A minibinder against the chi subunit of DNA polymerase III

Let's begin with the surface the binder covers. It is a patch where a helix runs into a loop, presenting a tryptophan, a phenylalanine and a proline, with charged side chains and exposed backbone around them. It belongs to our target, the DNA polymerase III chi subunit from a Gammaproteobacteria bacterium.

Here is the target sequence: MTTIDFYILTSNKAPRHNLFACKLTEKIYKSGHSLFINTRNLKQSEQLDTMLWTFRETSFVPHSLVQSNPIDTKTDSDCTNDKDGNNNIKENPIQIAFATHPNEQHTHGVLLNLADQVPSFFSSFPRVAEIVSQTGDQKNNARNRFKYYRDRGYKINTHNI

And here is the starting binder, 63 residues long: SEREVMLEVLRESAKLGKDNSIKMLRIFKKNGIPLSKAKKVMNKYAIAKKEGKIDVEKIVDSV

Backbone model:
């Protein structure tokens, strides 16, 4: 059964939302677990893609940016380098995605939800991480996500940062 | 060349045993290496290092 971890940024001195996401991603990576990051929008995906290489000088968190392009996603599928891709069993355990459903290889690890709403696929993961900042609309959206999980009977752990 | 730059950067990082992603990206940018290619080679290097089997030439030639 999926376990939900809420990380609450409780002070003005707590890391900013995206910086905390990078730190949590690094921790999960170093522990040997895979992570699927569900972003709010493409801009956040691009910001995290760069931040994971740069948020501190010694941070070295390999990751892939997976983006769905509904208009022209078949180019990647049609170009399937499956034979060459067989050596990609060693793909990056950290995936950044916007509006993209995870495949089975992604769902054995952690889902980090950075979007405003709970993604429909959250229950396919053994663990979901949620981040709550103290800023206006993000706080209200996080309260709604918490109620969503609570009303469905999920185990919720709360961590004050 | 791009190949020589990437080889030199990865060999230095592997020799020192300490990765500085900001420095690596700065060197790649200074030498005209596209950001997408730089990230790809850094990703492959990190995976190879975690497995304890770094073949810098294979990594660079695969991008």
């Amino acid at each position: 059964m999926t376990t939900i971890d809420f990380y609450i940024l409780t002070s003005n001195k707590a890391p900013r939302h995206n910086l905390f996401a990078c730190k949590l991603t690094e921790k999960i990576y170093k522990s040997g677990h895979s992570l699927f990051i569900n972003t709010r929008n493409l801009k956040q995906s691009e910001q995290l893609d760069t931040m994971l290489w740069t948020f501190r000088e010694t941070s070295f968190v390999p990751h892939s940016l997976v983006q769905s392009n509904p208009i022209d996603t078949k180019t990647d599928s049609d170009c399937t380098n499956d034979k060459d891709g067989n050596n990609n069993i060693k793909e990056n355990p950290i995936q950044i995605a916007f509006a993209t459903h995870p495949n089975e290889q992604h769902t054995h690890g952690v889902l980090l939800n950075l979007a405003d709403q709970v993604p429909s696929f959250f229950s396919s993961f053994p663990r979901v991480a949620e981040i709550v900042s103290q800023t206006g609309d993000q706080k209200n959206n996080a309260r709604n996500r918490f109620k969503y999980y609570r009303d469905r009977g999920y185990k919720i752990n709360t961590h004050n940062i | 060349s791009e190949r020589e730059v990437m080889l030199e950067v990865l060999r230095e990082s592997a020799k020192l045993g300490k990765d500085n992603s900001i420095k690596m990206l700065r060197i790649f940018k200074k030498n005209g290496i596209p950001l997408s290619k730089a990230k790809k080679v850094m990703n492959k290097y990190a995976i190879a290092k975690k497995e304890g089997k770094i073949d810098v030439e294979k990594i660079v030639d695969s991008v």

Every complex I describe is a computed model, and every binding outcome is a prediction drawn from such models, with nothing measured.

At the start, the binder lays its second and third helices across target Trp53 and Phe60, while the loop before its second helix reaches target Glu57. Each variant makes several mutations in the working design, meaning the best binder so far.

We begin with M24F+K39M+I47M. Binder Met24 rests on target Phe60, Lys39 touches target Trp53 and forms a salt bridge with Asp49, and Ile47 meets target Lys90. In short, predicted binding is about the same, so we keep the starting design. Phe24 and Met39 retain the old neighbours, minus the salt bridge, and Met47 shifts to target Pro62 and Pro93. The salt bridge may be dispensable, or the other mutations may offset its loss.

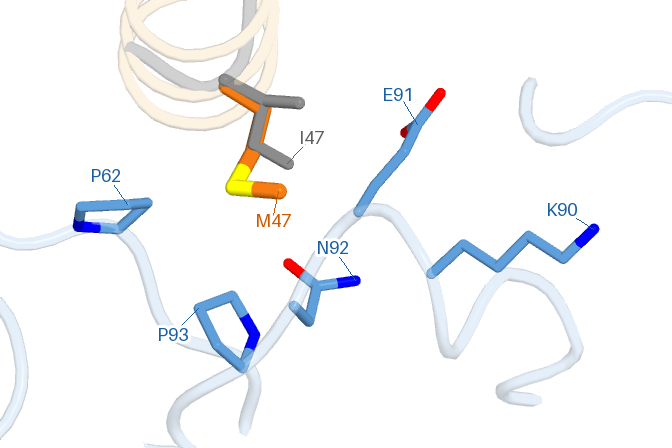
I47M near target Pro62, Lys90 and Pro93, with the old side chain gray, the new one orange and target residues blue. Each close-up shows one of several predicted models, with close polar atoms joined by dashes; only those that persist from model to model count as bonds in the text.

Next comes M42I+N43F+K50F. Binder Met42 lies across target Trp53 and Phe60, Asn43 hydrogen-bonds to the backbone of target His63, and Lys50 leans on target Tyr29. With these mutations in place, predicted binding falls. The model finds no reliable placement, so there are no new contacts to read. One possible cost is that a phenylalanine side chain cannot make the hydrogen bond of Asn43.

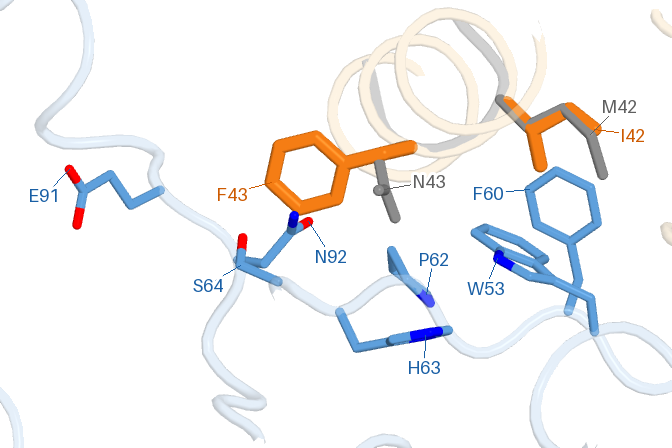
N43F and M42I, laid onto the earlier design's pose, beside target Trp53, Phe60 and His63.

In D19V+M42Y+E51T, the outgoing Asp19 and Met42 both touch target Phe60, while Glu51 only grazes target Lys90. When it comes to binding, the prediction gets worse. The docking is uncertain, but a rigid tyrosine may fit poorly where flexible methionine settles against the target's rings.

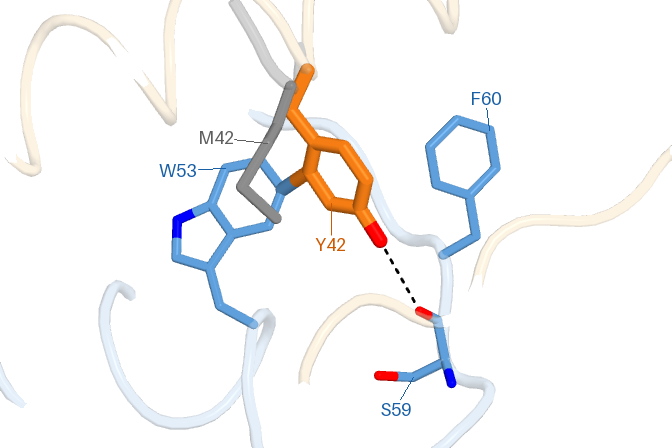
M42Y with target Trp53, Ser59 and Phe60.

Now take S21N+K39V+I47V. Binder Ser21 hydrogen-bonds to the target backbone at Trp53 and Ser59, while Lys39 and Ile47 reach target Asp49 and Lys90. What this variant does to predicted binding is reduce it. No dependable complex emerges. Serine sits close against the target here, so the larger asparagine could be crowded.

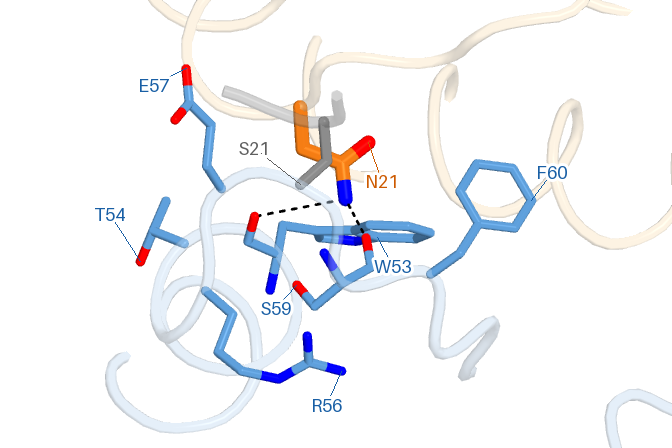
S21N among target Trp53, Glu57, Ser59 and Phe60.

N20K+M42V+K50L changes the binder's Asn20, which hydrogen-bonds to target Glu57, along with Met42 on target Trp53 and Phe60, and Lys50 on target Tyr29. Compared with the working design, it produces looser predicted binding. Lysine near a glutamate sounds attractive, but we have no trustworthy structure showing them paired. Valine may also be too short to replace Met42.

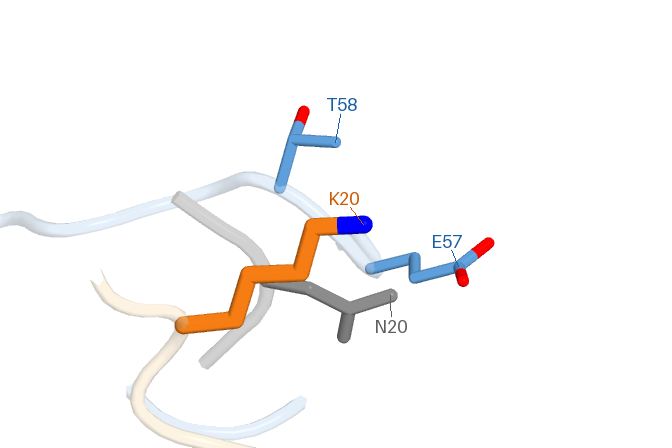
N20K beside target Glu57 and Thr58.

D19N+K39R+M42F replaces Asp19 and Met42, both against target Phe60, and Lys39, the partner of target Asp49. The predicted direction for binding is downward, and the binder's position is unresolved. Arginine keeps the positive charge, so I suspect the bulky ring at 42 or the lost charge at 19, though we cannot separate them.

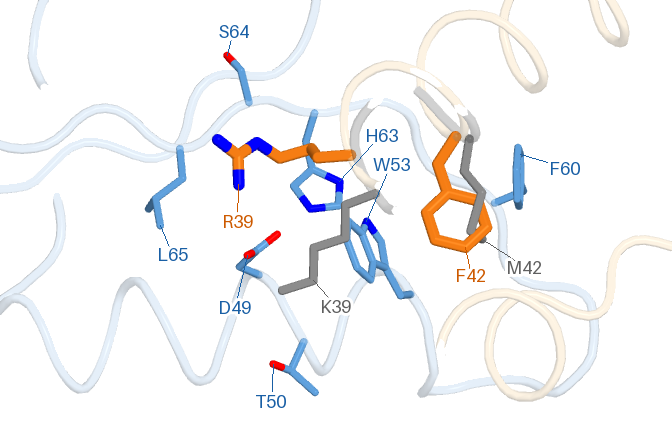
K39R and M42F with target Asp49, Trp53 and Phe60.

Consider S21L+L25N+A46I. Binder Ser21 tucks against the target backbone, Leu25 brushes target Trp53 and Thr54, and Ala46 sits on target Phe60 and Pro62. With this set in place, modelled binding drops, and no clear arrangement is found. Branched, greasy side chains may be awkward replacements for those two small residues.

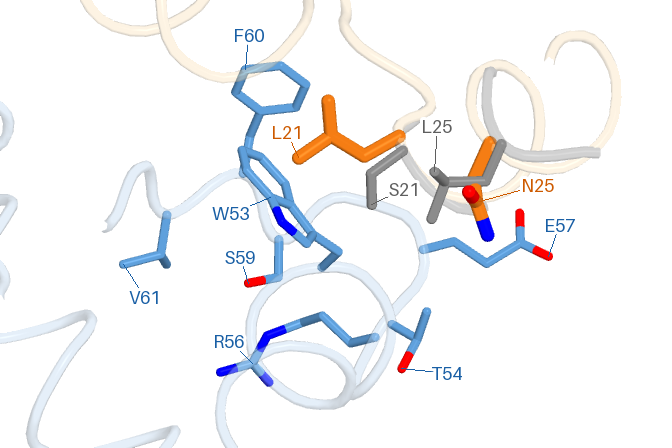
S21L and L25N, laid onto the earlier design's pose, near target Trp53, Thr54 and Ser59.

In N20I+K39I+Y45F, the original Asn20 and Lys39 pair with target Glu57 and Asp49, and Tyr45 touches target Phe60. As for binding, it is predicted to get worse. The geometry is unreliable, but putting isoleucines beside both acidic groups plausibly leaves them short of polar partners.

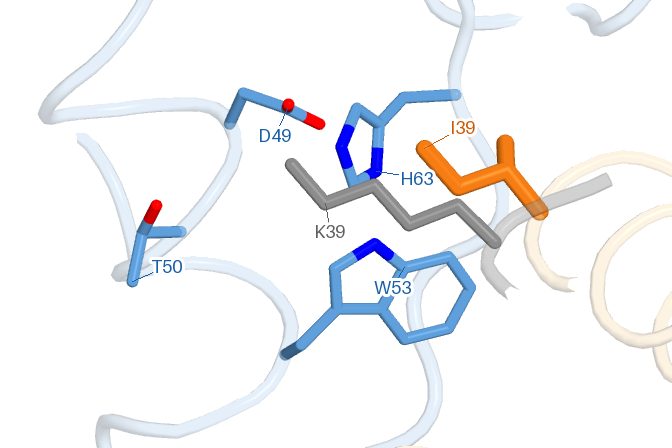
K39I with target Asp49, Trp53 and His63.

D19Y+K39H+I47Q alters the binder residues that meet target Phe60, Asp49 and Lys90, respectively. Its computed effect, relative to the working design, is to weaken binding. Without a credible bound structure, the contacts offer no explanation.

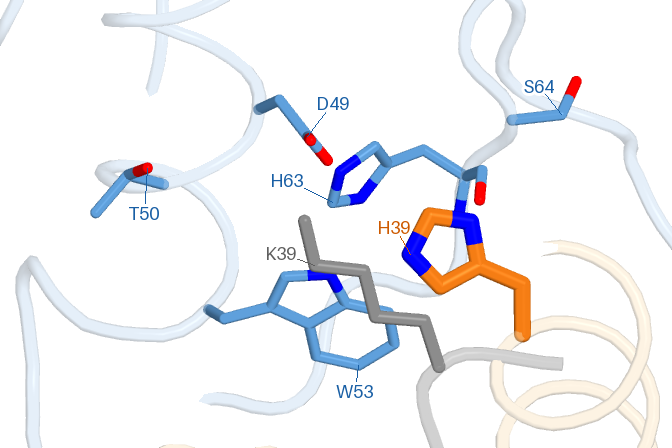
K39H near target Asp49, Trp53 and His63.

Then we have L25M+K39M+Y45R. Binder Leu25 and Lys39 lie by target Trp53, and Tyr45 lies against target Phe60. These mutations produce looser predicted binding than the working design, with no settled docking. K39M was tolerated in different company, which points tentatively to the others, perhaps the charged arginine beside a hydrophobic ring.

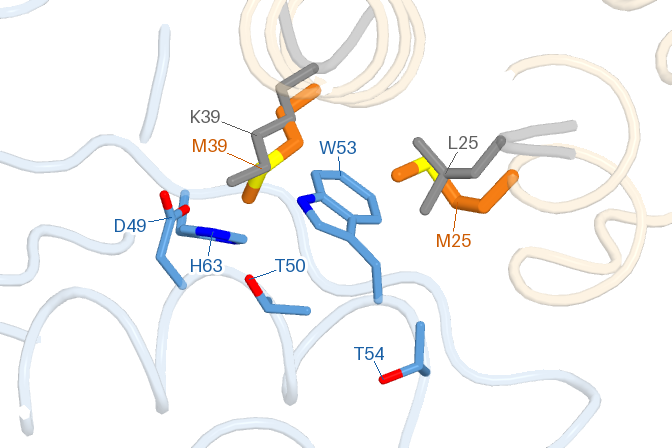
K39M and L25M with target Asp49, Trp53 and Thr54.

L25A+K39E+I47M acts on Leu25 at the edge of target Trp53, Lys39 opposite target Asp49, and Ile47 by target Lys90. In summary, predicted binding goes down. The complex is poorly defined, but glutamate would face another negative charge at Asp49, so repulsion is a reasonable guess.

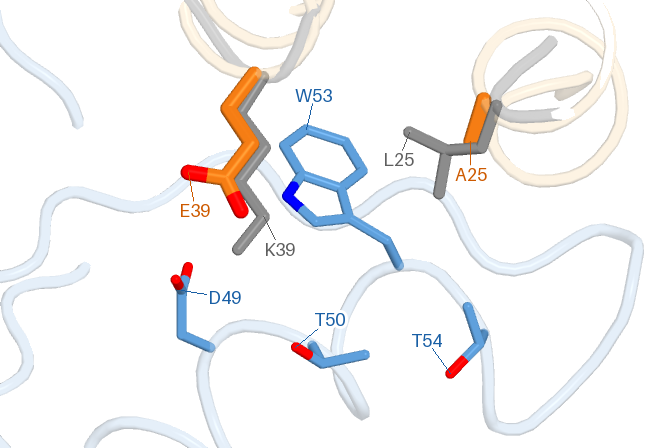
K39E and L25A, laid onto the earlier design's pose, beside target Asp49, Trp53 and Thr54.

In D19N+K39V+K50Q, three charged binder residues, touching target Phe60, Asp49 and Tyr29 in that order, become neutral. With these mutations in place, expected binding falls. The model cannot place the binder firmly. Lost electrostatic attraction may contribute, although no single mutation can be blamed.

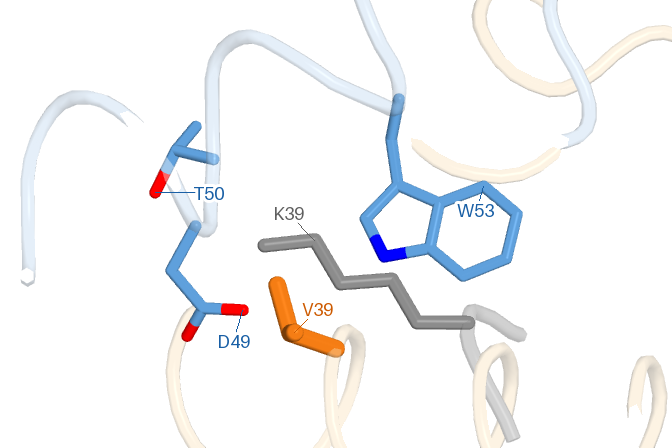
K39V with target Asp49, Thr50 and Trp53.

Turn to M24A+L25V+A46S. Binder Met24 and Ala46 both contact target Phe60, and Leu25 skims target Trp53. Now, when it comes to predicted binding, this variant does worse. There is no convincing fit to inspect, but shortening Met24 and Leu25 probably removes hydrophobic surface that covers the target or supports the binder's fold.

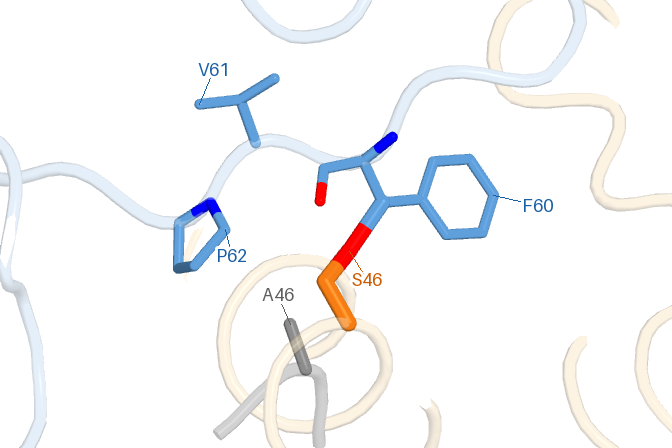
A46S beside target Phe60, Val61 and Pro62.

D19W+I22H+N43Y puts rings in place of Asp19 on target Phe60, Ile22 on target Thr54 and Glu57, and Asn43 at the backbone of target His63. What it does to modelled binding is reduce it. Its placement is doubtful. As with phenylalanine earlier, a ring at 43 may sacrifice a well-positioned hydrogen bond.

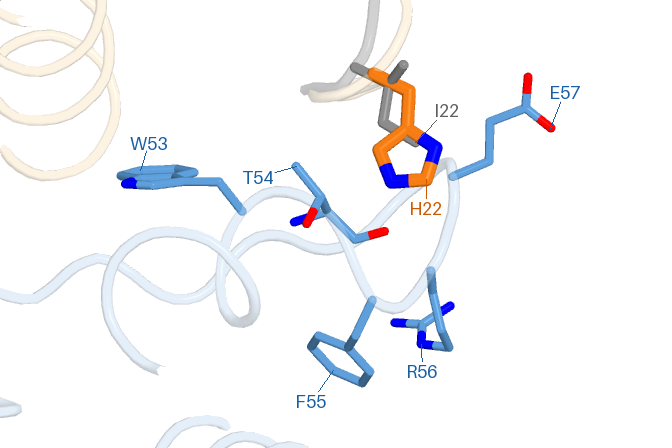
I22H with target Trp53, Thr54 and Glu57.

Next is N20S+K50R+G52N. Binder Asn20 hydrogen-bonds to target Glu57, Lys50 rests on target Tyr29, and Gly52, in a loop, has no lasting target contact. Compared with the working design, this set produces far tighter predicted binding, and it becomes the new working design.

Ser20 lies against target Glu57 and hydrogen-bonds to both its side chain and its backbone. Arg50 stays on target Tyr29 and adds a hydrogen bond to its backbone. Elsewhere, binder Ser21 gains bonds to target Glu57 and Ser59, and Ile47 reaches target Glu91, while Lys39 loses its packing but keeps its salt bridge. The shorter serine may let the target loop come closer while arginine secures another edge of the patch, but the credit belongs to the set.

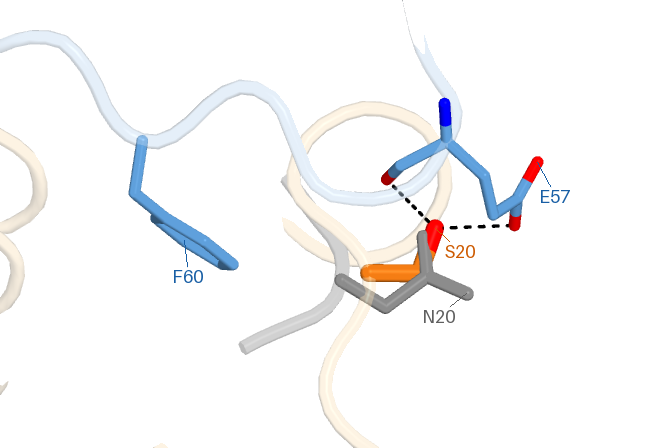
N20S with target Glu57 and Phe60.

From there, S20N+K44L+R50K changes Ser20 and Arg50, bonded to target Glu57 and Tyr29, and Lys44, which has no consistent target partner. The predicted direction for binding is steeply downward, with no reliable complex. Since binder Asn52 is still present, this suggests that Ser20, Arg50 or both mattered, although K44L could do harm of its own.

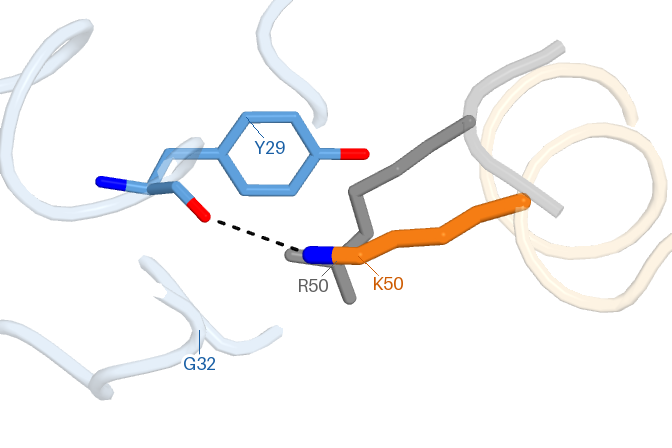
R50K near target Tyr29 and Gly32.

S20P+I22G+R50H replaces the binder's Ser20 and Ile22, both against target Glu57, and Arg50 at target Tyr29. With these in place, predicted binding falls sharply. The model leaves the contacts undetermined. Proline lacks serine's hydrogen-bond donors, glycine offers no side chain for packing, and histidine has less reach than arginine, so each could contribute.

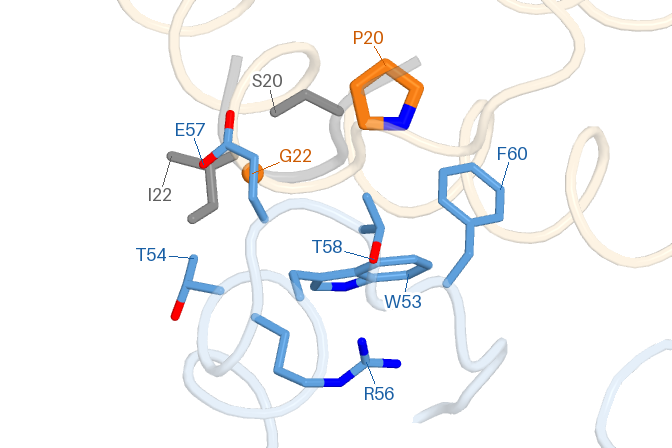
I22G and S20P with target Thr54, Glu57 and Thr58.

K39F+N43G+R50A runs along the binder's third helix, where the existing residues make polar links to target Asp49, His63 and Tyr29, respectively. As for binding, the prediction gets much worse, and the docking is again unclear. None of the new side chains can make those links, and glycine may also loosen the helix.

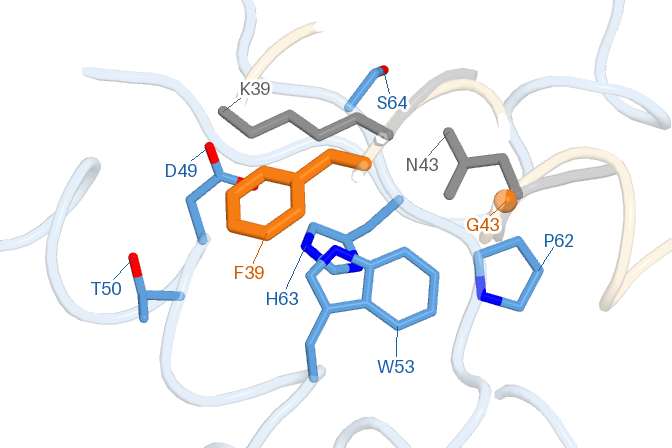
K39F and N43G beside target Asp49, Trp53, Pro62 and His63.

Now consider S21G+I22F+A46Q. Binder Ser21 hydrogen-bonds to target Trp53, Glu57 and Ser59, Ile22 touches target Thr54 and Glu57, and Ala46 sits on target Phe60 and Pro62. What this variant does to predicted binding, relative to the working design, is improve it, and all three mutations are carried forward.

Gly21 only brushes target Trp53 and Phe60, and Phe22 rests on target Thr54. Gln46 keeps alanine's neighbours, hydrogen-bonds to the backbone of target Phe60, and uses its own backbone to bond with target Tyr29. Binder Ser20 lets go of target Glu57, but Lys18 now meets target Thr58, and Asp19 pairs backbone to backbone with target Thr58 and Ser59. Removing the side chain at 21 may let the two loops settle together differently, with the new bonds outweighing those lost. No mutation here is tested alone.

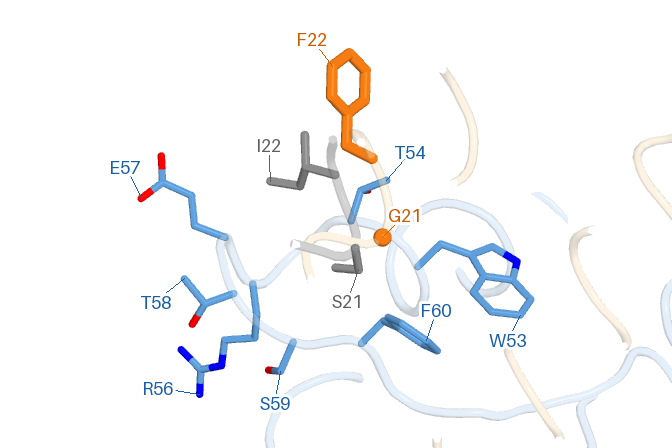
S21G and I22F among target Trp53, Thr54, Glu57 and Phe60.

That gives us the best design overall, N20S+S21G+I22F+A46Q+K50R+G52N, which is predicted to bind far better than the start.

Its sequence is: SEREVMLEVLRESAKLGKDSGFKMLRIFKKNGIPLSKAKKVMNKYQIAKRENKIDVEKIVDSV

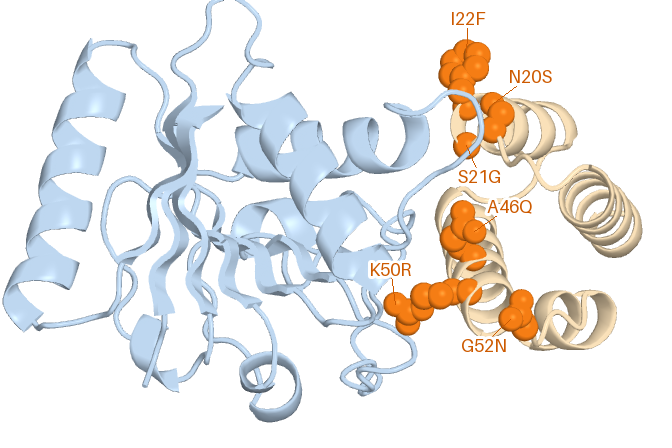
The whole final complex, with the target pale blue, the binder pale orange and side chains that differ from the start as orange spheres.

So what does this target want from a binder? The predictions favor a hydrophobic cover over target Trp53 and Phe60, supplied by binder Met24, Leu25 and Met42, with Ile47 against target Pro62 and Pro93. Around it, they favor polar side chains that reach the target's backbone: Asn43 to target His63, Gln46 to target Phe60, and Arg50 to target Tyr29. They also favor small residues at binder positions 20 and 21, a large hydrophobic one at 22, and a backbone at 19 that can pair with the target loop. Lys39 suits target Asp49, though its salt bridge may not be essential.

The predictions lean against branched or aromatic replacements for binder Met42, rings or glycine at 43, anything larger than serine at 21, an acid at 39, and shorter substitutes for Arg50. Because the mutations always came in groups, each of these preferences remains an inference.